The target was a VTC domain protein from the Terrabacteria group. Its site was a largely helical surface, with some loop and strand residues, and it was faced by a 90-residue minibinder.

Target sequence: MMKSKKELFRNEWKYLISVGEKELLRLRMSPFLHLDPHADEGGYMIRSLYFDDYWNSAYEEKEAGILMRKKYRIRIYNYSDRSIKLERKKKHGSYIFKESAPLTREEVEKILAGDYEFLLKSQYPLCREFYVECVSNMMRPRTIVDYDREPWIMDEGTVRVTFDRDVRAAIGSFDIFDPTLPTLPVLEPGKLVMEVKFTEMLPQIVRDILPPHAAEFTAVSKYVLCYEKTRYMNGFEYWYEIQEREIL

Starting binder: SIFEKIKKMSKEELIELLEELIEELKEKAKSPEEVVKILKKAGLAFAELIGRGGKAGFPEIPPFLKELKNPEIKKANRELTTEEKIKLIS

Predicted starting complex, target first:
Amino acid sequence: MMKSKKELFRNEWKYLISVGEKELLRLRMSPFLHLDPHADEGGYMIRSLYFDDYWNSAYEEKEAGILMRKKYRIRIYNYSDRSIKLERKKKHGSYIFKESAPLTREEVEKILAGDYEFLLKSQYPLCREFYVECVSNMMRPRTIVDYDREPWIMDEGTVRVTFDRDVRAAIGSFDIFDPTLPTLPVLEPGKLVMEVKFTEMLPQIVRDILPPHAAEFTAVSKYVLCYEKTRYMNGFEYWYEIQEREIL
Amino acid sequence: SIFEKIKKMSKEELIELLEELIEELKEKAKSPEEVVKILKKAGLAFAELIGRGGKAGFPEIPPFLKELKNPEIKKANRELTTEEKIKLIS
């Protein structure tokens, strides 16, 4: 029985930084961290199709109490169908859990068409969970998030520092394999997201490299930024906004 | 199966089914098990309706689905774990 891949990171820090700050940080990091050996030519492009349920639970941070801590996405790299992963990012208090399961291109196409029955029959528990989300919570595609990741690691990956450049929302359809989808940038020109992930303690040498006080520390969510940029273009947000106003 | 029956329904039949399910949901909103069973059927019918509309974003959502905003339904649906829901709907 093949198991879903699990990855546990206790802490995730995010910074909104400039390209100039990134170049300085790269210089300071390079004696102690190295590029992820899985990265060709210093990085890779990530495309993620994010899903949300009828109640917009992933977007609505406080309303979802116990469950606002789950996000589902289908992720590909470099527009390729060679590695397609259904992923769930789960937050319980300070813990962040990530679980993934492989999908085929045909299975992605079925999900987009609303043909979910194969998910219930999957050997992967994550896929069976996703089935329940799709049928009982009306989980549907919400936005596509694209960015170019430059991954740095230390200690065989127990510390990861990533620079995510050119964060943008792809629009026009939810066909993630179409490299020609138009995109809309969601960050100010010259800005990018730096993420620092570590399992136990951040080594002092890394802490000394990072910006003090986390002055640019941010709770930025690529999903939220892309969803907000595109919500009025899909008609779905108009429908939700009307219902929210009627309640108020 | 309900899935196979839903695949054969016309657009108009799917909308009528959804209307009936929403009314049933209002009557049974305090029973988590019944809410989950009804939502499975509604979710399958909704997915079929959306899937027939093609791949271009979200189509217009029938206005009666706003009844799902009822906090009782959301609460009841969330009382069961994913494992419990799988047992009910598999």
């Amino acid at each position: 029985m093949m198991k879903s891949k699990k990855e546990l990171f206790r802490n995730e820090w995010k910074y909104l930084i400039s390209v100039g700050e990134k170049e300085l940080l790269r210089l300071r990091m390079s004696p102690f961290l190295h590029l992820d050996p899985h990265a060709d030519e210093g990085g890779y492009m990530i495309r993620s199709l994010y899903f949300d349920d009828y109640w917009n639970s992933a977007y609505e941070e406080k309303e979802a109490g116990i469950l606002m801590r789950k996000k589902y996405r289908i992720r590909i790299y470099n527009y390729s169908d060679r590695s397609i992963k259904l992923e769930r990012k789960k937050k319980h208090g300070s813990y962040i859990f990530k679980e993934s399961a492989p999908l085929t291109r045909e299975e992605v196409e079925k999900i987009l068409a609303g043909d979910y029955e194969f998910l219930l029959k999957s050997q992967y528990p994550l896929c069976r969970e996703f089935y329940v989300e799709c049928v009982s919570n009306m989980m549907r595609p919400r936005t596509i998030v694209d960015y170019d990741r430059e991954p740095w690691i230390m200690d065989e990956g127990t510390v990861r520092v990533t620079f995510d450049r050119d964060v943008r929302a792809a629009i026009g359809s939810f066909d993630i394999f179409d490299p020609t989808l138009p995109t809309l940038p969601v960050l100010e020109p010259g800005k990018l997201v730096m993420e620092v992930k570590f399992t136990e303690m951040l080594p002092q040498i890394v802490r000394d490299i990072l910006p003090p006080h986390a002055a640019e520390f941010t709770a930025v969510s690529k999903y939220v930024l892309c969803y907000e940029k595109t919500r009025y273009m899909n008609g779905f947000e108009y429908w939700y906004e009307i219902q929210e106003r009627e309640i108020l | 199966s309900i899935f196979e029956k839903i695949k054969k329904m016309s657009k108009e039949e799917l909308i009528e089914l959804l209307e009936e399910l929403i009314e049933e949901l209002k009557e049974k909103a305090k029973s988590p098990e019944e809410v989950v069973k009804i939502l499975k059927k509604a979710g399958l019918a909704f997915a079929e309706l959306i899937g027939r509309g093609g791949k271009a974003g979200f189509p217009e959502i029938p206005p009666f689905l706003k009844e799902l905003k009822n906090p009782e339904i959301k609460k009841a649906n969330r009382e069961l774990t994913t494992e419990e829901k799988i047992k009910l709907i598999s």

All structures and binding outcomes here came from prediction, and none was measured. Each variant was made from the best design so far and compared with it.

## Variant 1: A47V and K69S

In the binder's third helix, A47 rested against target G114 and Y116, while K69 in the fourth lay on target Y54. Swapping both was computed to be unfavorable. V47 kept the same neighbors, but S69 only grazed target Y54 and W55. Either a poorly fitting valine or the shortened side chain at 69 could have been responsible.

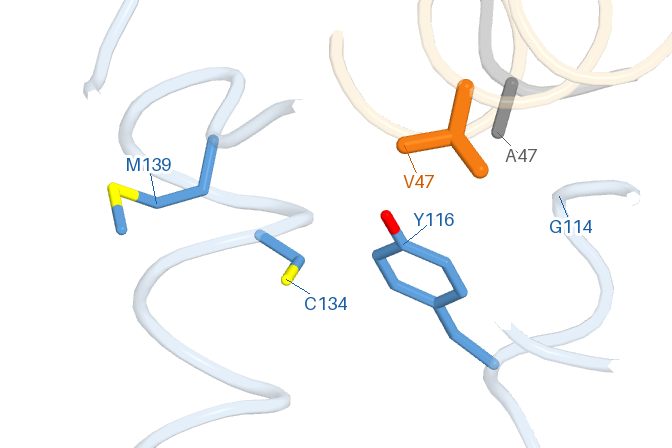
A47V near target G114 and Y116, with the old side chain in gray, the new one in orange and target residues in blue. Throughout, dashed lines are the polar contacts of just the one model drawn; the text goes by what most predictions agree on, which may be fewer bonds.

## Variant 2: L39I and L65K

Binder L39, in helix 3, touched target S136, and the backbone of L65, in helix 4, hydrogen-bonded to target Y54. This variant was a much poorer predicted binder. It could not be placed reliably on the target. A charge near aromatic target residues may have been costly, though the two swaps could not be separated.

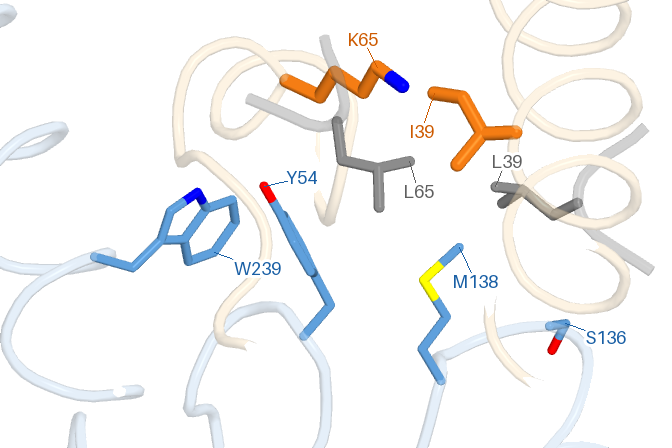
L39I and L65K, laid onto the earlier design's pose, with target Y54, S136, M138 and W239.

## Variant 3: L39I and F46M

Here the swap at binder L39, beside target S136, was paired with one at F46, which leaned on target M138 from the same helix. The pair was predicted to be harmful. Both new residues kept their partners and binder F3 gained target D115, so the contacts did not explain the loss.

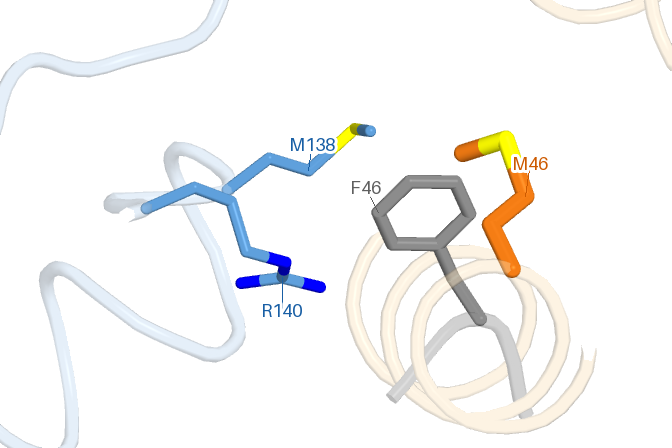
F46M beside target M138 and R140.

## Variant 4: F3Y and N77L

Binder F3, in helix 1, sat against target E117, and N77, in helix 5, hydrogen-bonded to target N137. Together the swaps were computed to be strongly unfavorable, leaving no trustworthy pose. Leucine cannot make asparagine's side-chain hydrogen bonds, a plausible cause, although F3Y may have contributed.

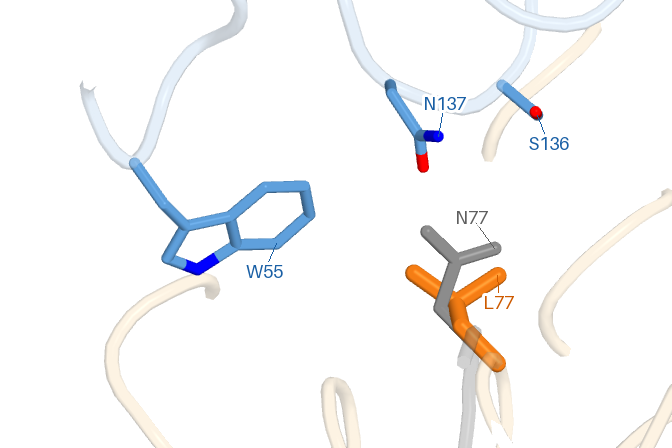
N77L with target W55, S136 and N137.

## Variant 5: F58D

F58, in a binder loop, only brushed target N234. Replacing it was predicted to be harmless but brought no gain. D58 was just within reach of target W239, while binder P62 and L65 settled against target W239 and Y54. The ring had apparently contributed little.

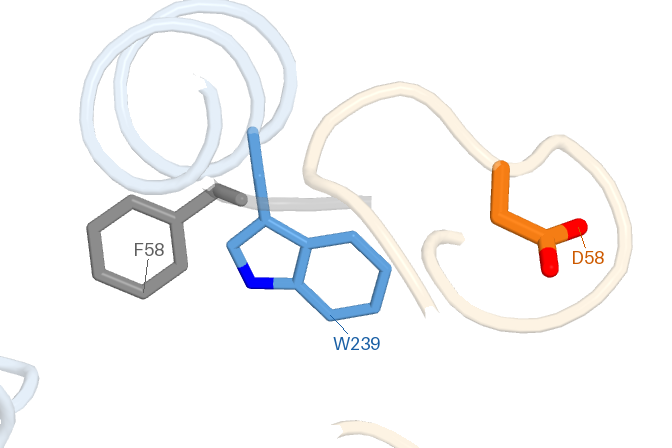
F58D near target W239, with the old binder laid onto the new pose.

## Variant 6: K66R and L68A

In binder helix 4, K66 lightly touched target Y54 and Q243, while L68 packed against target Y54 and M138 and made a backbone hydrogen bond to target W55. The result was a far poorer predicted binder. R66 remained peripheral, and A68 kept its other contacts but no longer reached target M138, which binder F46 also lost. Reduced hydrophobic cover of that methionine was the likelier cause.

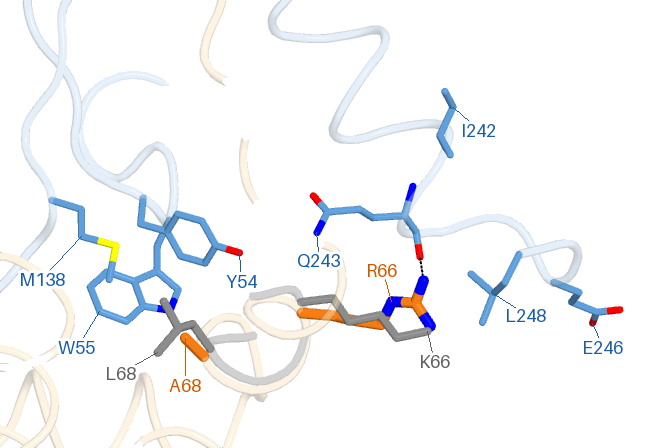
L68A and K66R with target Y54, W55, M138 and Q243.

## Variant 7: N77F

Binder N77, the hydrogen-bond partner of target N137, was swapped alone. This was predicted to be very harmful, and no dependable pose emerged. As with leucine in variant 4, a nonpolar group had replaced the amide, suggesting that the position needed a compact polar side chain.

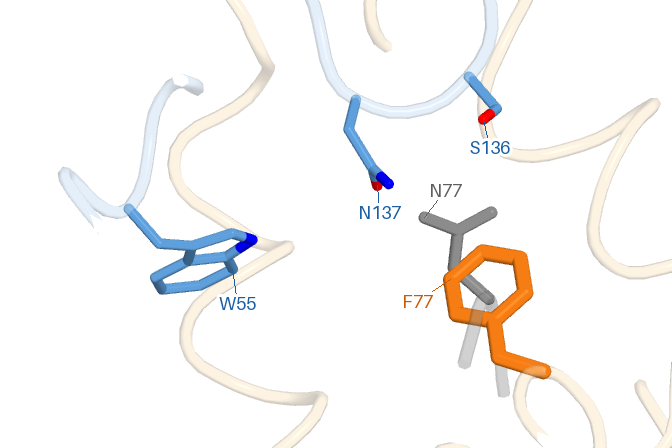
N77F with target W55, S136 and N137.

## Variant 8: K55H and L65V

The binder's loop residue K55 skimmed target S173, and L65 had its backbone bonded to target Y54. The combination was computed to be unfavorable. H55 made only faint contact with target L112, S173 and F174, while V65 kept the bond and packed against target Y54 and W239. The contacts offered no clear reason, though valine suits a helix less well than leucine does.

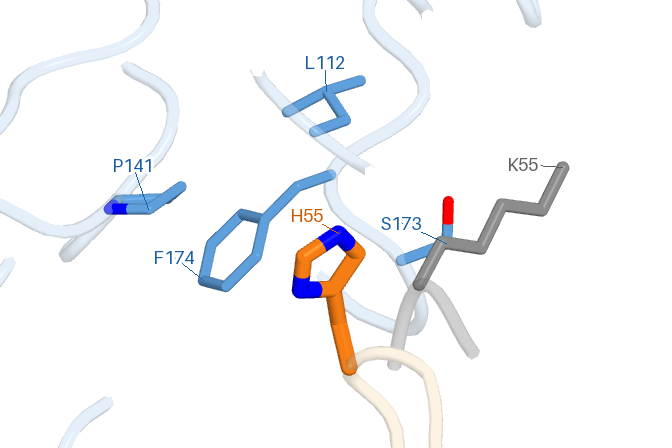
K55H near target L112, S173 and F174, with the old binder laid onto the new pose.

## Variant 9: G43T and I89L

G43, in binder helix 3, hardly reached target V135 and M138, while I89, in helix 6, lay against target Y131 and V132. This variant was a better predicted binder and became the best design so far. T43 packed against target V135 and M138 and hydrogen-bonded to the V135 backbone, and L89 retained only target Y131. The pose shifted, giving binder K40 hydrogen bonds to target Y131 and the V135 backbone, while some packing elsewhere was lost. Threonine plausibly filled a gap with both a methyl and a hydroxyl, but neither swap was tested alone.

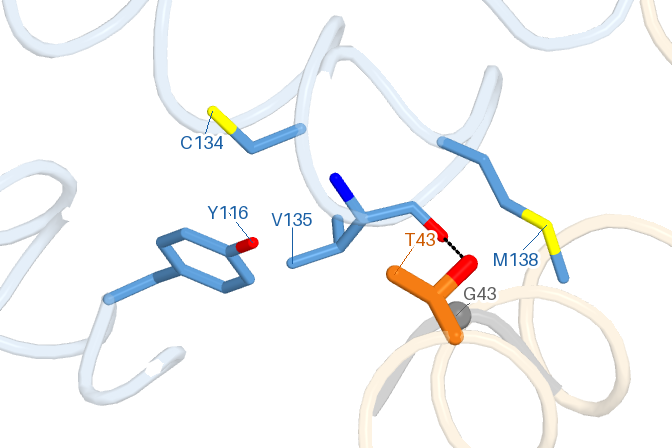
G43T with target Y116, C134, V135 and M138.

## Variant 10: E67Q

Binder E67, in helix 4, had no lasting contact with the target. Removing its charge was computed to be neutral, and the swap was not kept. Q67 also stayed clear of the target, which probably explained the indifference.

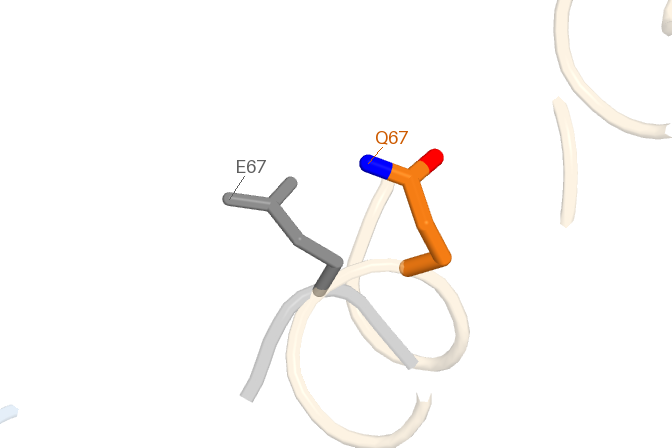
E67Q, with no target residue close enough to be drawn.

## Variant 11: A47N

In the shifted pose, binder A47 only grazed target G114, Y116 and R140. Asparagine here was predicted to be helpful, and it was carried forward alongside T43 and L89. N47 hydrogen-bonded to target R140, although binder K40 lost its backbone bond to target V135. An amide oxygen can accept a hydrogen bond from arginine, which neither alanine nor the valine of variant 1 could offer through its side chain.

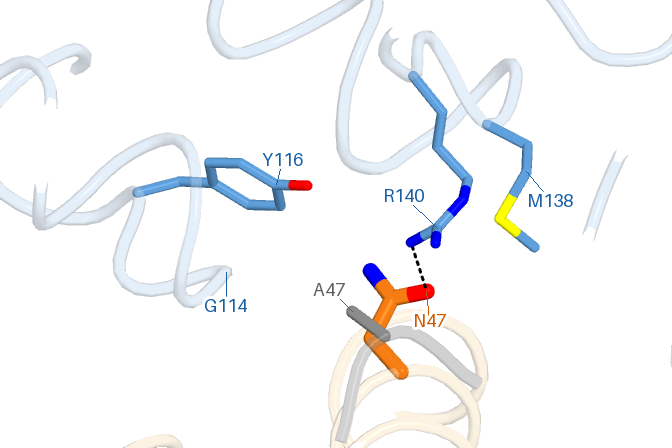
A47N with target G114, Y116, M138 and R140.

## Variant 12: P62V and K69T

The binder's loop residue P62 rested on target W239, and K69 lay along target Y54 and Q243. Swapping both was predicted to be harmless, without improving the design. V62 lost steady contact with the target, and T69 only brushed target Y54. Both original contacts thus seemed dispensable, hinting that valine was the larger problem in variant 1.

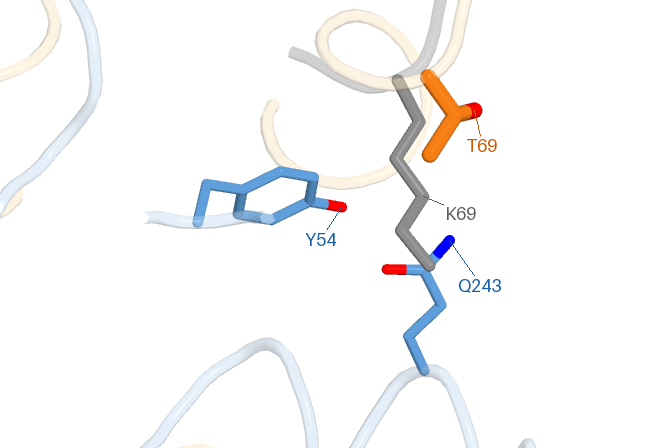
K69T beside target Y54 and Q243.

## Variant 13: L65K and N77L

By now binder L65 nestled among target Y54, M138, F236 and W239, with its backbone still bonded to Y54. Binder N77 hydrogen-bonded to target N137 and the S136 backbone. The double swap gave a poorer predicted binder. In a shifted pose, K65 touched target Y54, Y240 and E244, forming a salt bridge with the last, while L77 lay on target W55. The salt bridge apparently did not repay the lost hydrophobic packing and hydrogen bonds.

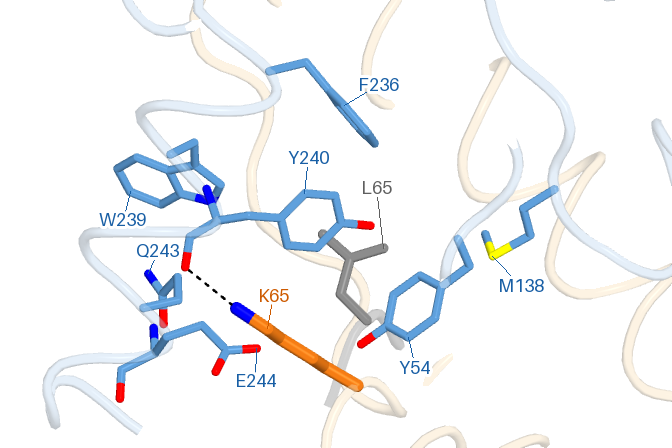
L65K with target Y54, M138, F236, W239, Y240 and E244.

## Variant 14: K69R

Binder K69 ran along target Y54 and Q243. Arginine made no appreciable difference to predicted binding and was not adopted. It kept both contacts, as might be expected of another long, positive side chain.

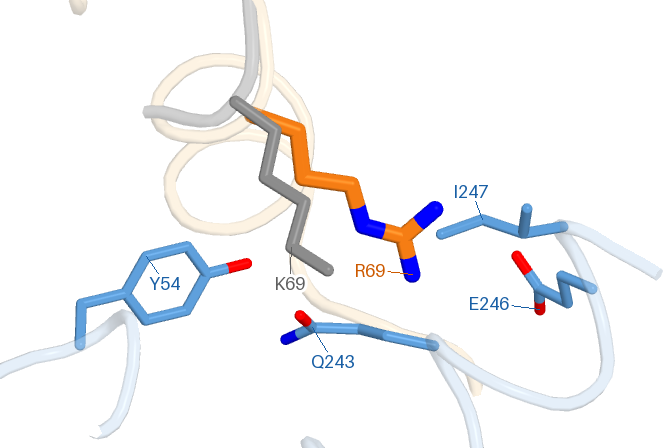
K69R with target Y54, Q243, E246 and I247.

## Variant 15: P59Q and K66L

The binder's loop residue P59 made slight contact with target Y238 and W239, as did K66 with target Y54. These swaps were computed to be neither favorable nor unfavorable, and were left behind. Q59 had no steady partner, and L66 merely skimmed target Y54, I247 and L248. Both positions were probably too peripheral to matter much.

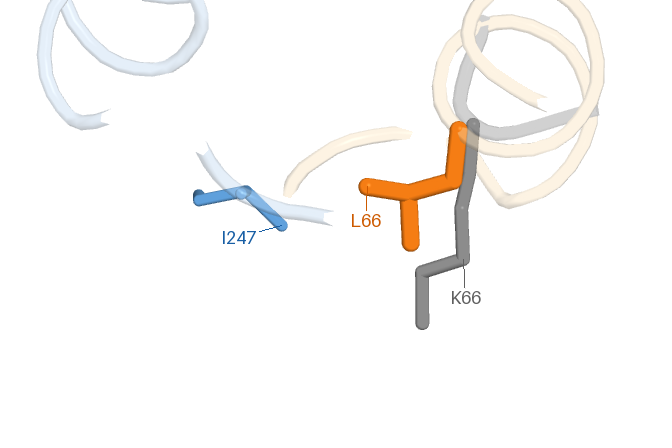
K66L near target I247.

## Variant 16: K40W

Binder K40, in helix 3, hydrogen-bonded to target Y131 and packed against target V135. Tryptophan was computed to be unfavorable. W40 kept both interactions, but binder F3 moved from target G114 and D115 to E117 and Y131, and binder N77 lost its bond to the target S136 backbone. The bulky ring may have disturbed the fit elsewhere.

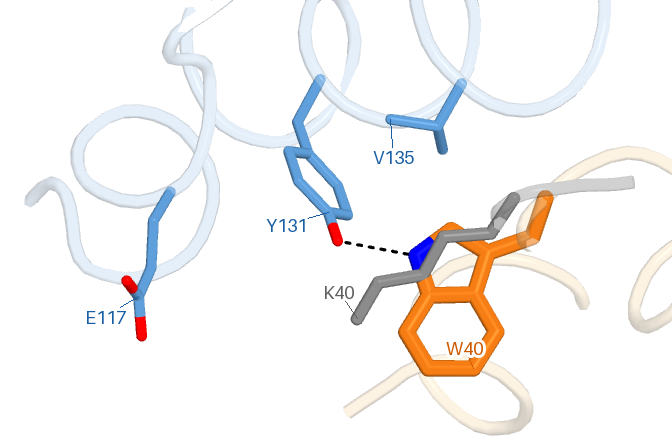
K40W with target E117, Y131 and V135.

## Variant 17: N47Q

Binder N47 hydrogen-bonded to target R140. Lengthening it by one carbon was predicted to be harmless, with no advantage, so asparagine stayed. Q47 bonded to target Y116 instead, and binder K85 lost a bond to target S136. The position seemed to accept an amide reaching either partner.

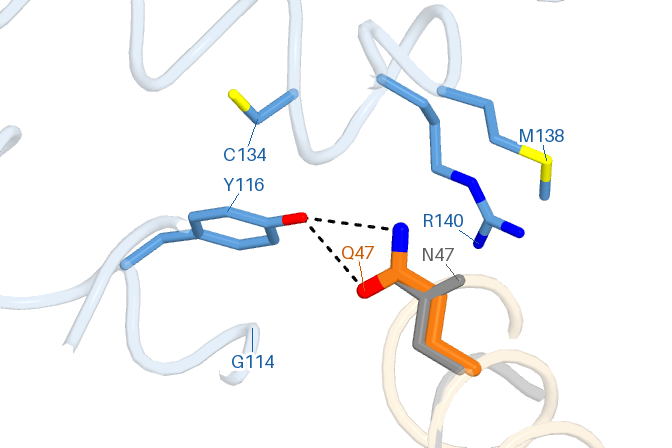
N47Q with target G114, Y116, M138 and R140.

## The final design and what the target favored

The best design overall was variant 11, carrying G43T, A47N and I89L. It was a far better predicted binder than the start, and its interface was modelled with confidence.

Final binder: SIFEKIKKMSKEELIELLEELIEELKEKAKSPEEVVKILKKATLAFNELIGRGGKAGFPEIPPFLKELKNPEIKKANRELTTEEKIKLLS

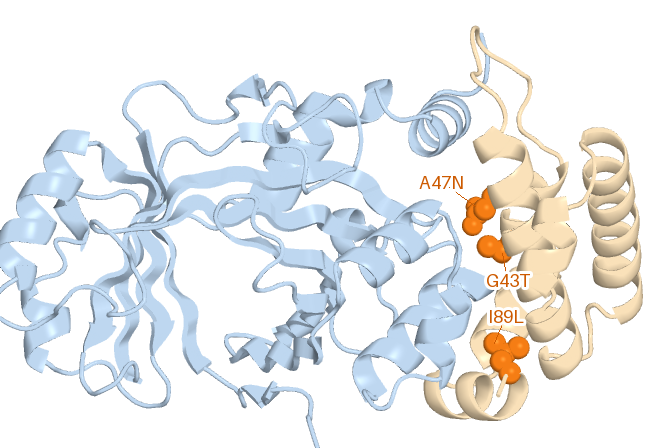
The final complex, with the target in pale blue, the binder in pale orange and the side chains that differ from the start as orange spheres.

The predictions favored polar side chains with hydrogen-bond partners around target V135 to R140. Binder N77 bonded to target S136 and N137, and binder position 47 suited an amide reaching target R140 or Y116. T43, which both bonded to and packed against target V135, was favored together with L89 on target Y131. Binder K40 was preferred over tryptophan beside target Y131 and V135.

They also favored keeping large hydrophobic side chains at binder F46, L65 and L68, over the patch formed by target Y54, M138, F236 and W239, although that evidence came from paired swaps. Binder T82, K85 and I86 covered target R128, E129 and V132 but were never varied.

The clearest thing to avoid was a nonpolar residue at binder position 77. Variants with lysine or valine at 65, alanine at 68 or isoleucine at 39 were also poorer predicted binders, always with a second swap present. Binder positions 58, 59, 62, 66, 67 and 69 each tolerated some change without a predicted gain.